Side-chain replacements in a minibinder against a lipid A 3-O-deacylase-related protein

The target was a lipid A 3-O-deacylase-related protein from Bacillota.

Target sequence: MSRFKWLVVLNILLVCLLGQSSGYASDSQIELWDYTTSNDNERDLDTTSLHILRQISATDHRTLYRGITITRPRGDIFWDDETHNSSAVGAGPVYLLRYEQPQSGKLSAALDVSGGILLYNKKFPYGGQYYNFMWRIGPQLIYRMNEHSYINIGYTLMHVSNGLRTHNPGYDSHGISWGFVAKF

Starting minibinder sequence: MSSEELTKKLFETVGKYVEKKKNGEDGEDELEEILDLMFDIAETDDPKAMDIIFEAGFIAAAYSDQSAMIIFFMMAAMDYYYMRQNAKKAENQ

Folding the sequences together gives this model.
Amino acid sequence: MSRFKWLVVLNILLVCLLGQSSGYASDSQIELWDYTTSNDNERDLDTTSLHILRQISATDHRTLYRGITITRPRGDIFWDDETHNSSAVGAGPVYLLRYEQPQSGKLSAALDVSGGILLYNKKFPYGGQYYNFMWRIGPQLIYRMNEHSYINIGYTLMHVSNGLRTHNPGYDSHGISWGFVAKF
Amino acid sequence: MSSEELTKKLFETVGKYVEKKKNGEDGEDELEEILDLMFDIAETDDPKAMDIIFEAGFIAAAYSDQSAMIIFFMMAAMDYYYMRQNAKKAENQ
């Protein structure tokens, strides 16, 4: 990866940290959870993640959020002809883009697309690095309890890899997501 | 360079990248240019910039072994565009 890409990543991380700490008013905030699993020849992992994000822009059908992810993968990794227990705690900046269908009632459908960087307390997965990129995509069903409070439940696919290295054990997972939007 | 010229160049580069990835090639130069062009478009005032960035980034990610990185930078470029637009709006009020 060129030095330009690294400089851009560092600037984005700085902007995300400054934006989160600035205290600027926002029209909404989302708390989103997911639980995903990976079970293939090389991975047997469960991952729980919490994302806390604030709206930075919106149109009639599209809302962009920025925030922090905390993630807890646990399980086994097959690497270098051996099975290793590989678990970690990670955190980092995250974006969420929510595309919501127009609708006339309390129920609507949406597509979530999310991207983030995760920094771990130890190298994860086994054989990997202290960081990964993450992205998620999945359909969501949104219920508007009132004009200030929305909930969602949906499906999510998650891809995690470092994308920059020769030792990139990464993983794919799938599962459920659920969350809450507070509108101000 | 105009937003229309940047958009044309962006999708031409995405097309080259996708073709290279389908043929098992690296496409590193094309990928670097895609990332640069998304931020160049984010520097414009084109009201369609966010849609252009999303479409290009998502297509590139769909064929890439660096998909998570592309999605993150795509969304960072969208964030940068909106920060600029908000700053201009505050300046004009």

All structures and effects on binding described here were predicted by computation, and none was measured.

The first design introduced E28V/A68V into the starting binder, and predicted affinity fell steeply. E28, in binder helix 2, had made no lasting contact with the target, whereas A68, in helix 4, had rested against target F133, M134 and W135. The variant could not be placed reliably on the target. A branched valine may have been too bulky for the space around alanine, although the two replacements were not tested separately.

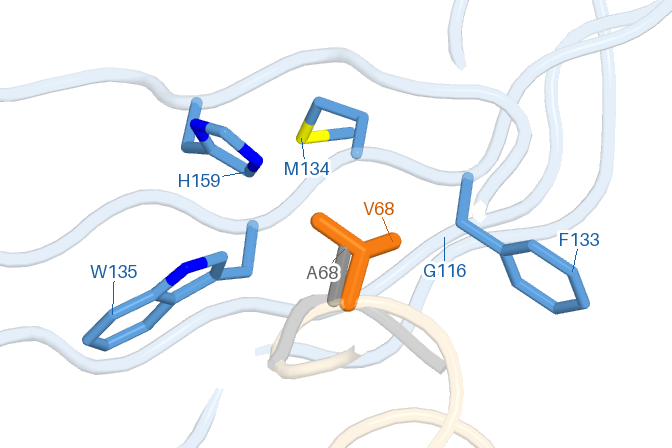
A68V is laid onto the earlier pose near target F133, M134 and W135, with the old side chain in gray, the new one in orange and target residues in blue. These views use one predicted model apiece and draw its polar contacts as dashes; a bond that most other predictions lack is treated as absent in the text.

M75R, also made in the starting binder, was strongly disfavored by the calculation. From helix 4, the methionine had lain against the target strand residues Y95, V113 and S114, and with arginine no dependable binding geometry emerged. Burying a charge against this largely nonpolar surface was probably costly.

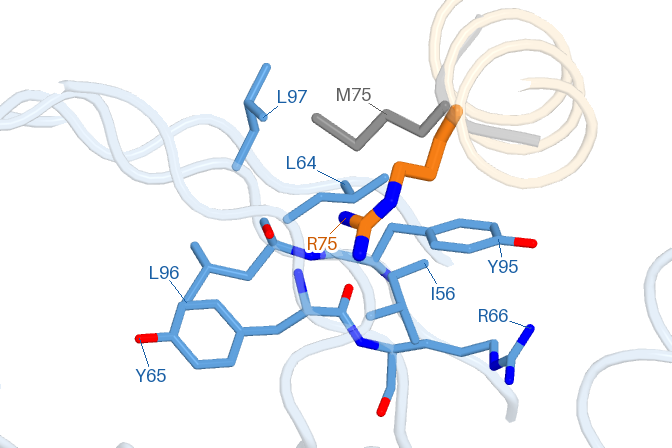
M75R is superimposed on the earlier pose beside target R66, Y95 and L97.

With M75H at the same position, the binder was predicted to bind far more weakly, and its placement was again uncertain. Histidine is mostly neutral, so charge alone was unlikely to account for both results. Together they suggested that the patch around target Y95 and V113 suited a flexible, nonpolar side chain.

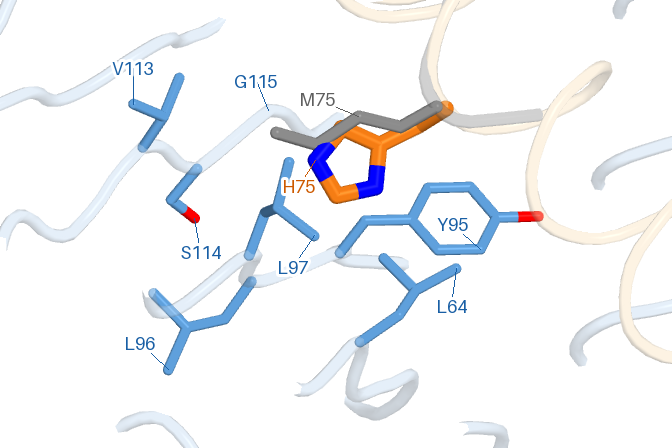
M75H is overlaid on the earlier pose among target Y95, L97, V113 and S114.

The replacement D79L in helix 4 caused a large fall in predicted affinity. The aspartate had packed against target I56, R66 and Y95, forming a salt bridge with R66 and a hydrogen bond with Y95. Leucine has a similar shape but can form neither bond, which may explain why the variant yielded no well-defined complex.

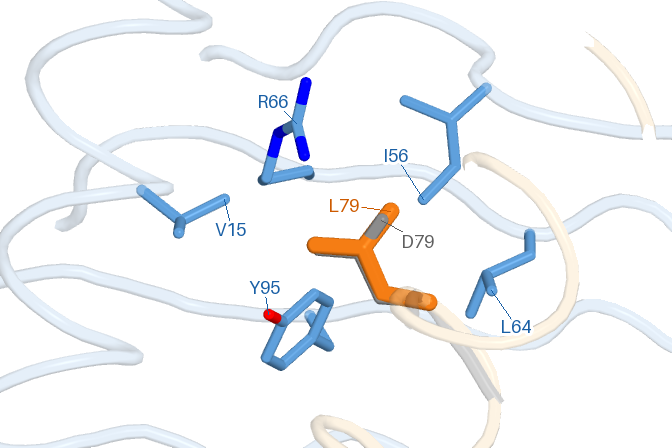
D79L is shown on the earlier pose with target I56, R66 and Y95.

In helix 3, D51T was computed to be highly unfavorable. The aspartate had formed a salt bridge with target R62, whereas the threonine lay against target L97 in a shifted pose. Binder M50 gained contact with target I56, and binder F54 left target Y99 for Y95 and V113. Binder S67 also lost its hydrogen bond to target W135, and binder A68 lost contact with target M134. The charge pair thus appeared to help hold the whole binder in register.

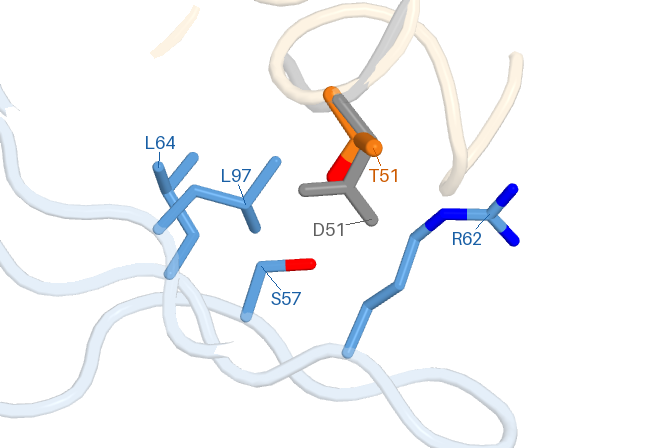
D51T appears near target R62 and L97, with the old binder laid onto the new pose.

D36L, in helix 2, left predicted affinity about the same. The aspartate had only grazed target F4, while the leucine settled against target K5. Further contacts appeared from binder L35, F73 and M83 to target W6, L13 and Q20, respectively. This added packing brought no clear computed benefit, and the starting binder remained the best design so far.

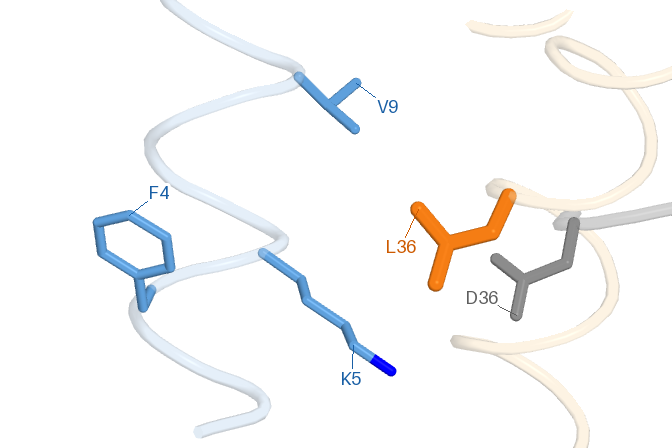
D36L is shown beside target F4, K5 and V9.

Predicted affinity fell with I71L in helix 4. Both isomers rested on target W135, but in the variant binder F58 lost its own contact with that tryptophan, while binder D79 gained one with target I12. Moving the side-chain branch may have disturbed the fit around W135, even though size and hydrophobicity were preserved.

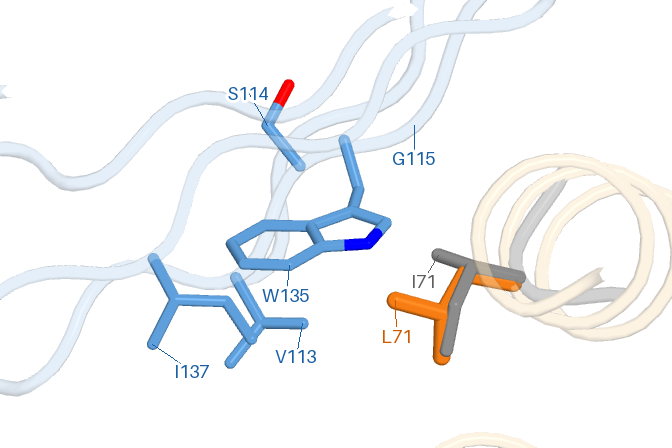
I71L is drawn with target V113, W135 and I137.

The calculation strongly disfavored A68P/I71M. Both original residues had touched target W135, with the alanine also meeting target F133 and M134, and the variant had no reliable docked position. Proline could have distorted the beginning of helix 4, or the longer methionine could have fitted poorly, but their effects could not be told apart.

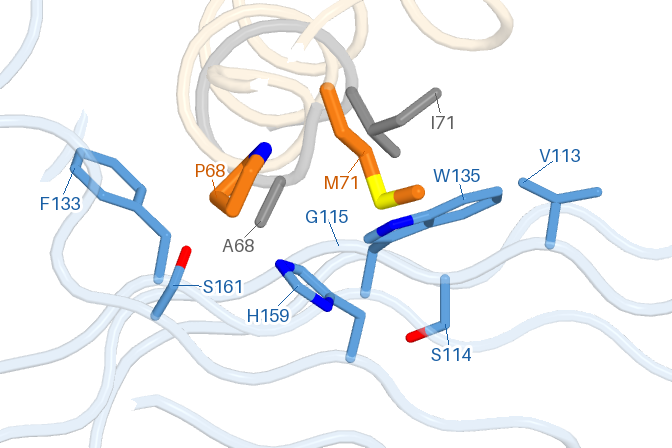
A68P/I71M is laid onto the earlier pose near target V113, F133 and W135.

D36S was computed to be essentially neutral and was not retained. The aspartate's marginal contact with target F4 gave way to a serine with no persistent partner. Since aspartate, leucine and serine fared alike, binder position 36 seemed to contribute little to the interface.

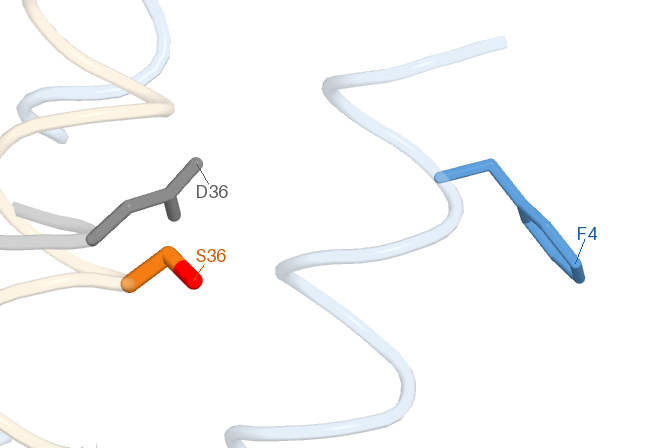
D36S is shown next to target F4.

A design carrying F39Y/D79T was predicted to bind much more weakly. F39, in binder helix 2, had leaned on target V8, and binder D79 had bonded to target R66 and Y95. No trustworthy arrangement was obtained for the variant. Loss of the carboxylate would be consistent with the D79L result, although the added hydroxyl at position 39 may also have mattered.

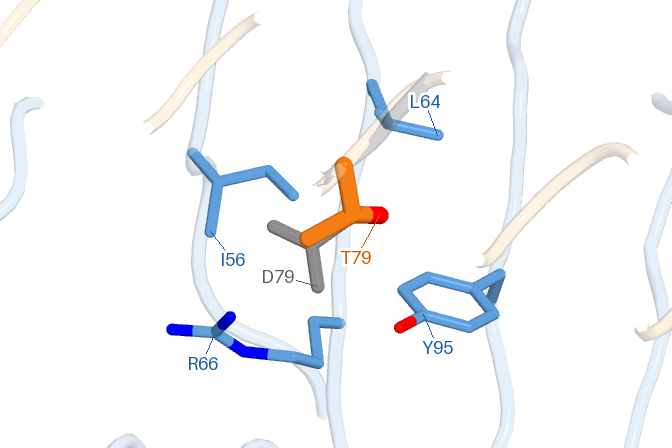
D79T is superimposed on the earlier pose beside target I56, R66 and Y95.

E32F/M83I produced no appreciable change in predicted affinity. In binder helix 2, E32 had brushed target S2, and the phenylalanine found no stable contact. In helix 4, methionine and isoleucine both only skimmed target R66. Neither position appeared closely engaged in these designs, and the starting binder was still the best design so far.

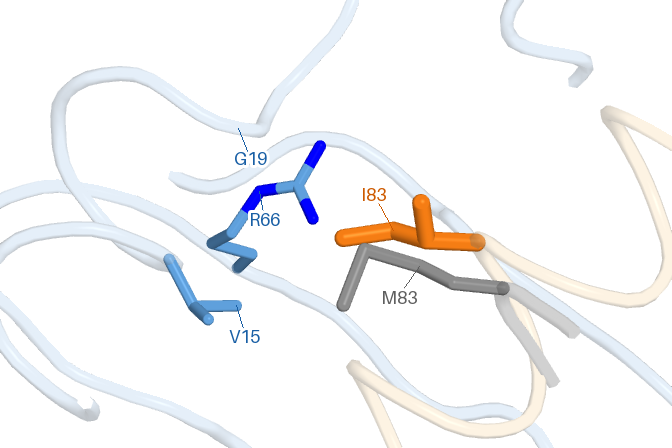
M83I is drawn with target V15, G19 and R66.

With F54L in helix 3, predicted affinity rose, and this variant became the best design so far. The phenylalanine had packed against target L97 and Y99, whereas the leucine made only glancing contact with these residues and target R62. Binder F58 moved from target W135 and I137 to V113, binder F72 gained contact with target P93, and binder A68 lost contact with target W135. The contacts at position 54 did not themselves explain the gain, but removing the ring may have let neighboring side chains settle more comfortably.

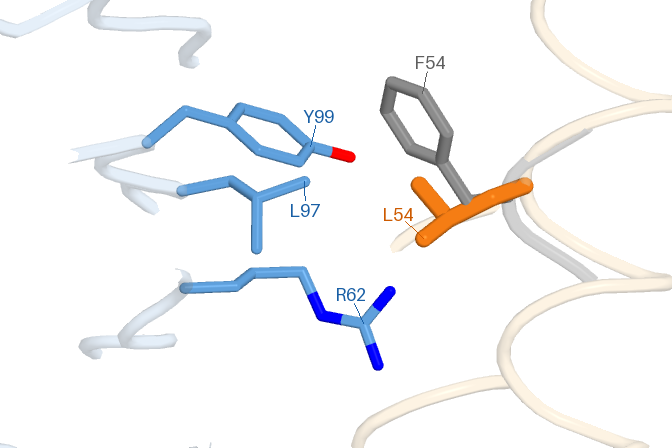
F54L is shown among target R62, L97 and Y99.

Adding F39I/F73Y to the F54L design left predicted binding roughly unchanged, and the pair was not carried forward. In that background, binder F39 had touched target K5 and V8, while the isoleucine met target V9. Binder F73 had lain against target V9 and F133, while the tyrosine met target W6. The target's N-terminal helix therefore seemed to accept alternative packing arrangements, unless opposing effects of the two replacements had cancelled.

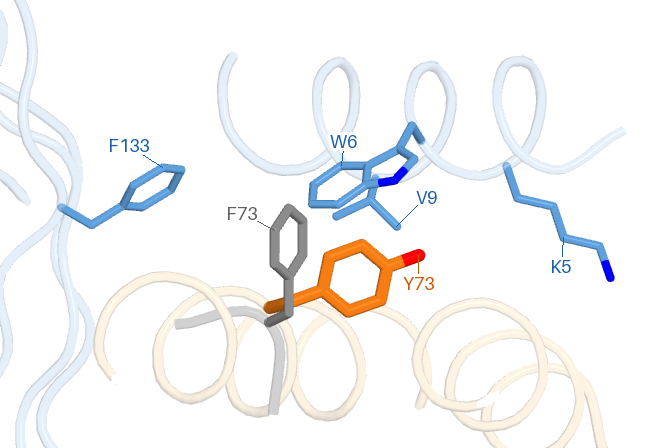
F73Y appears alongside target W6, V9 and F133.

M78L/D79L, again in the F54L background, lowered predicted affinity sharply. Binder M78 had rested on target L97, and binder D79 had kept its bonds to target R66 and Y95. The variant could not be docked with any certainty. Because D79L alone had been strongly disfavored in the starting binder, it probably sufficed here, and the effect of M78L remained unknown.

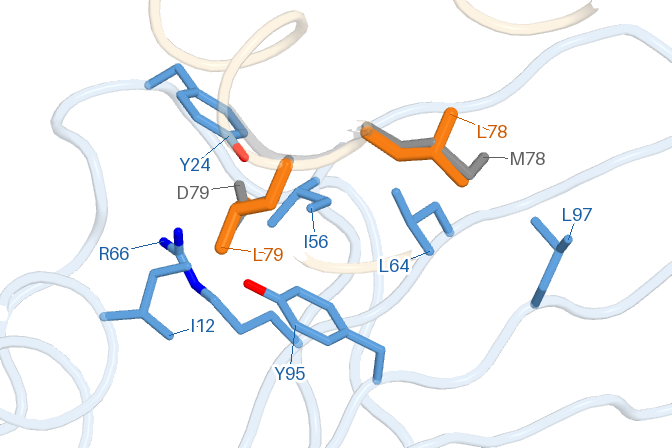
M78L/D79L is overlaid on the earlier pose near target I56, R66, Y95 and L97.

When E28D/L54E was introduced into the F54L design, the binder was predicted to bind more tightly, and both replacements were kept. Where the leucine had made only light contact, the glutamate lay against target R62 and Y99, forming a salt bridge with the arginine and a hydrogen bond with the tyrosine. Binder Q66, in a loop, also gained a hydrogen bond to the backbone of target G163. In the F54L design, binder E28 had formed a salt bridge with target R165, but the shorter aspartate had no regular partner. The new polar bonds made E54 the likelier source of the gain, although no design isolated it.

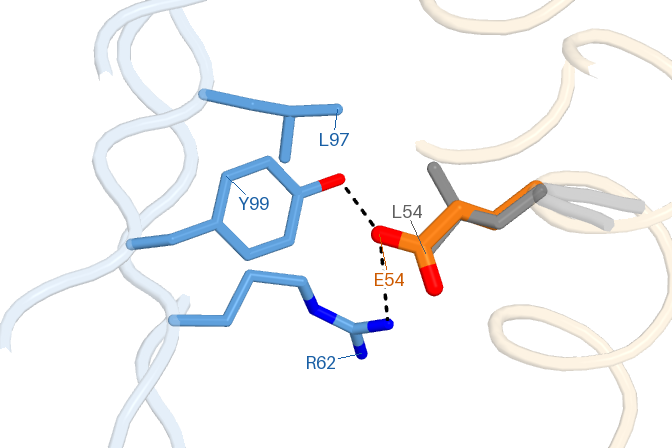
L54E is drawn with target R62, L97 and Y99.

M75Y/D79L, added to the design carrying D28 and E54, was computed to be very unfavorable. Binder M75 had fitted against target Y95, L97, V113 and S114, with binder D79 still bonded to target R66 and Y95, and the variant gave no credible complex. A rigid tyrosine may have crowded the methionine site, but the missing carboxylate could have accounted for the result alone.

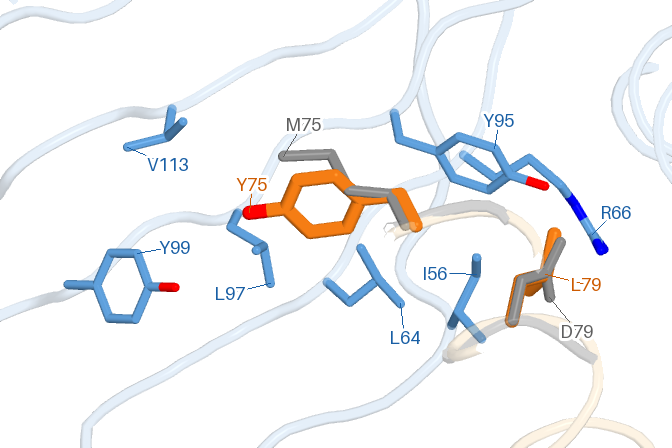
M75Y/D79L is laid onto the earlier pose among target R66, Y95, L97 and V113.

The best design overall differed from the starting binder by E28D/F54E. It was predicted to bind far more tightly than the start, and its interface was modelled with confidence.

Final minibinder sequence: MSSEELTKKLFETVGKYVEKKKNGEDGDDELEEILDLMFDIAETDDPKAMDIIEEAGFIAAAYSDQSAMIIFFMMAAMDYYYMRQNAKKAENQ

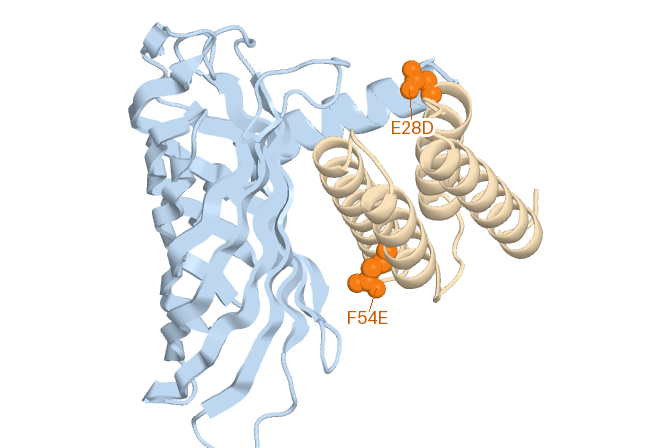
The whole final complex is shown with the target in pale blue, the binder in pale orange and the side chains of E28D/F54E as orange spheres.

Taken together, the predictions favored a binder that laid a nonpolar face of helix 4 across the target's strands. This face had a small A68 against target F133 and M134, a β-branched I71 on target W135, and a flexible M75 against target Y95, L97 and V113. Binder F72, which was never replaced, packed broadly around target Y95, I117 and F133. Beside this face the calculation favored acidic residues, with binder D79 facing target R66 and Y95, and binder D51 facing target R62. At binder position 54, leucine was preferred to phenylalanine, and the best design had a glutamate that reached target R62 and Y99.

The predictions argued against removing the carboxylate at binder position 51 or 79, placing arginine or histidine at 75, or exchanging isoleucine for leucine at 71. Designs with valine or proline at 68 were also disfavored, though each carried a second replacement. Changes at binder position 36, and the pairs E32F/M83I and F39I/F73Y, were tolerated but did not raise predicted affinity.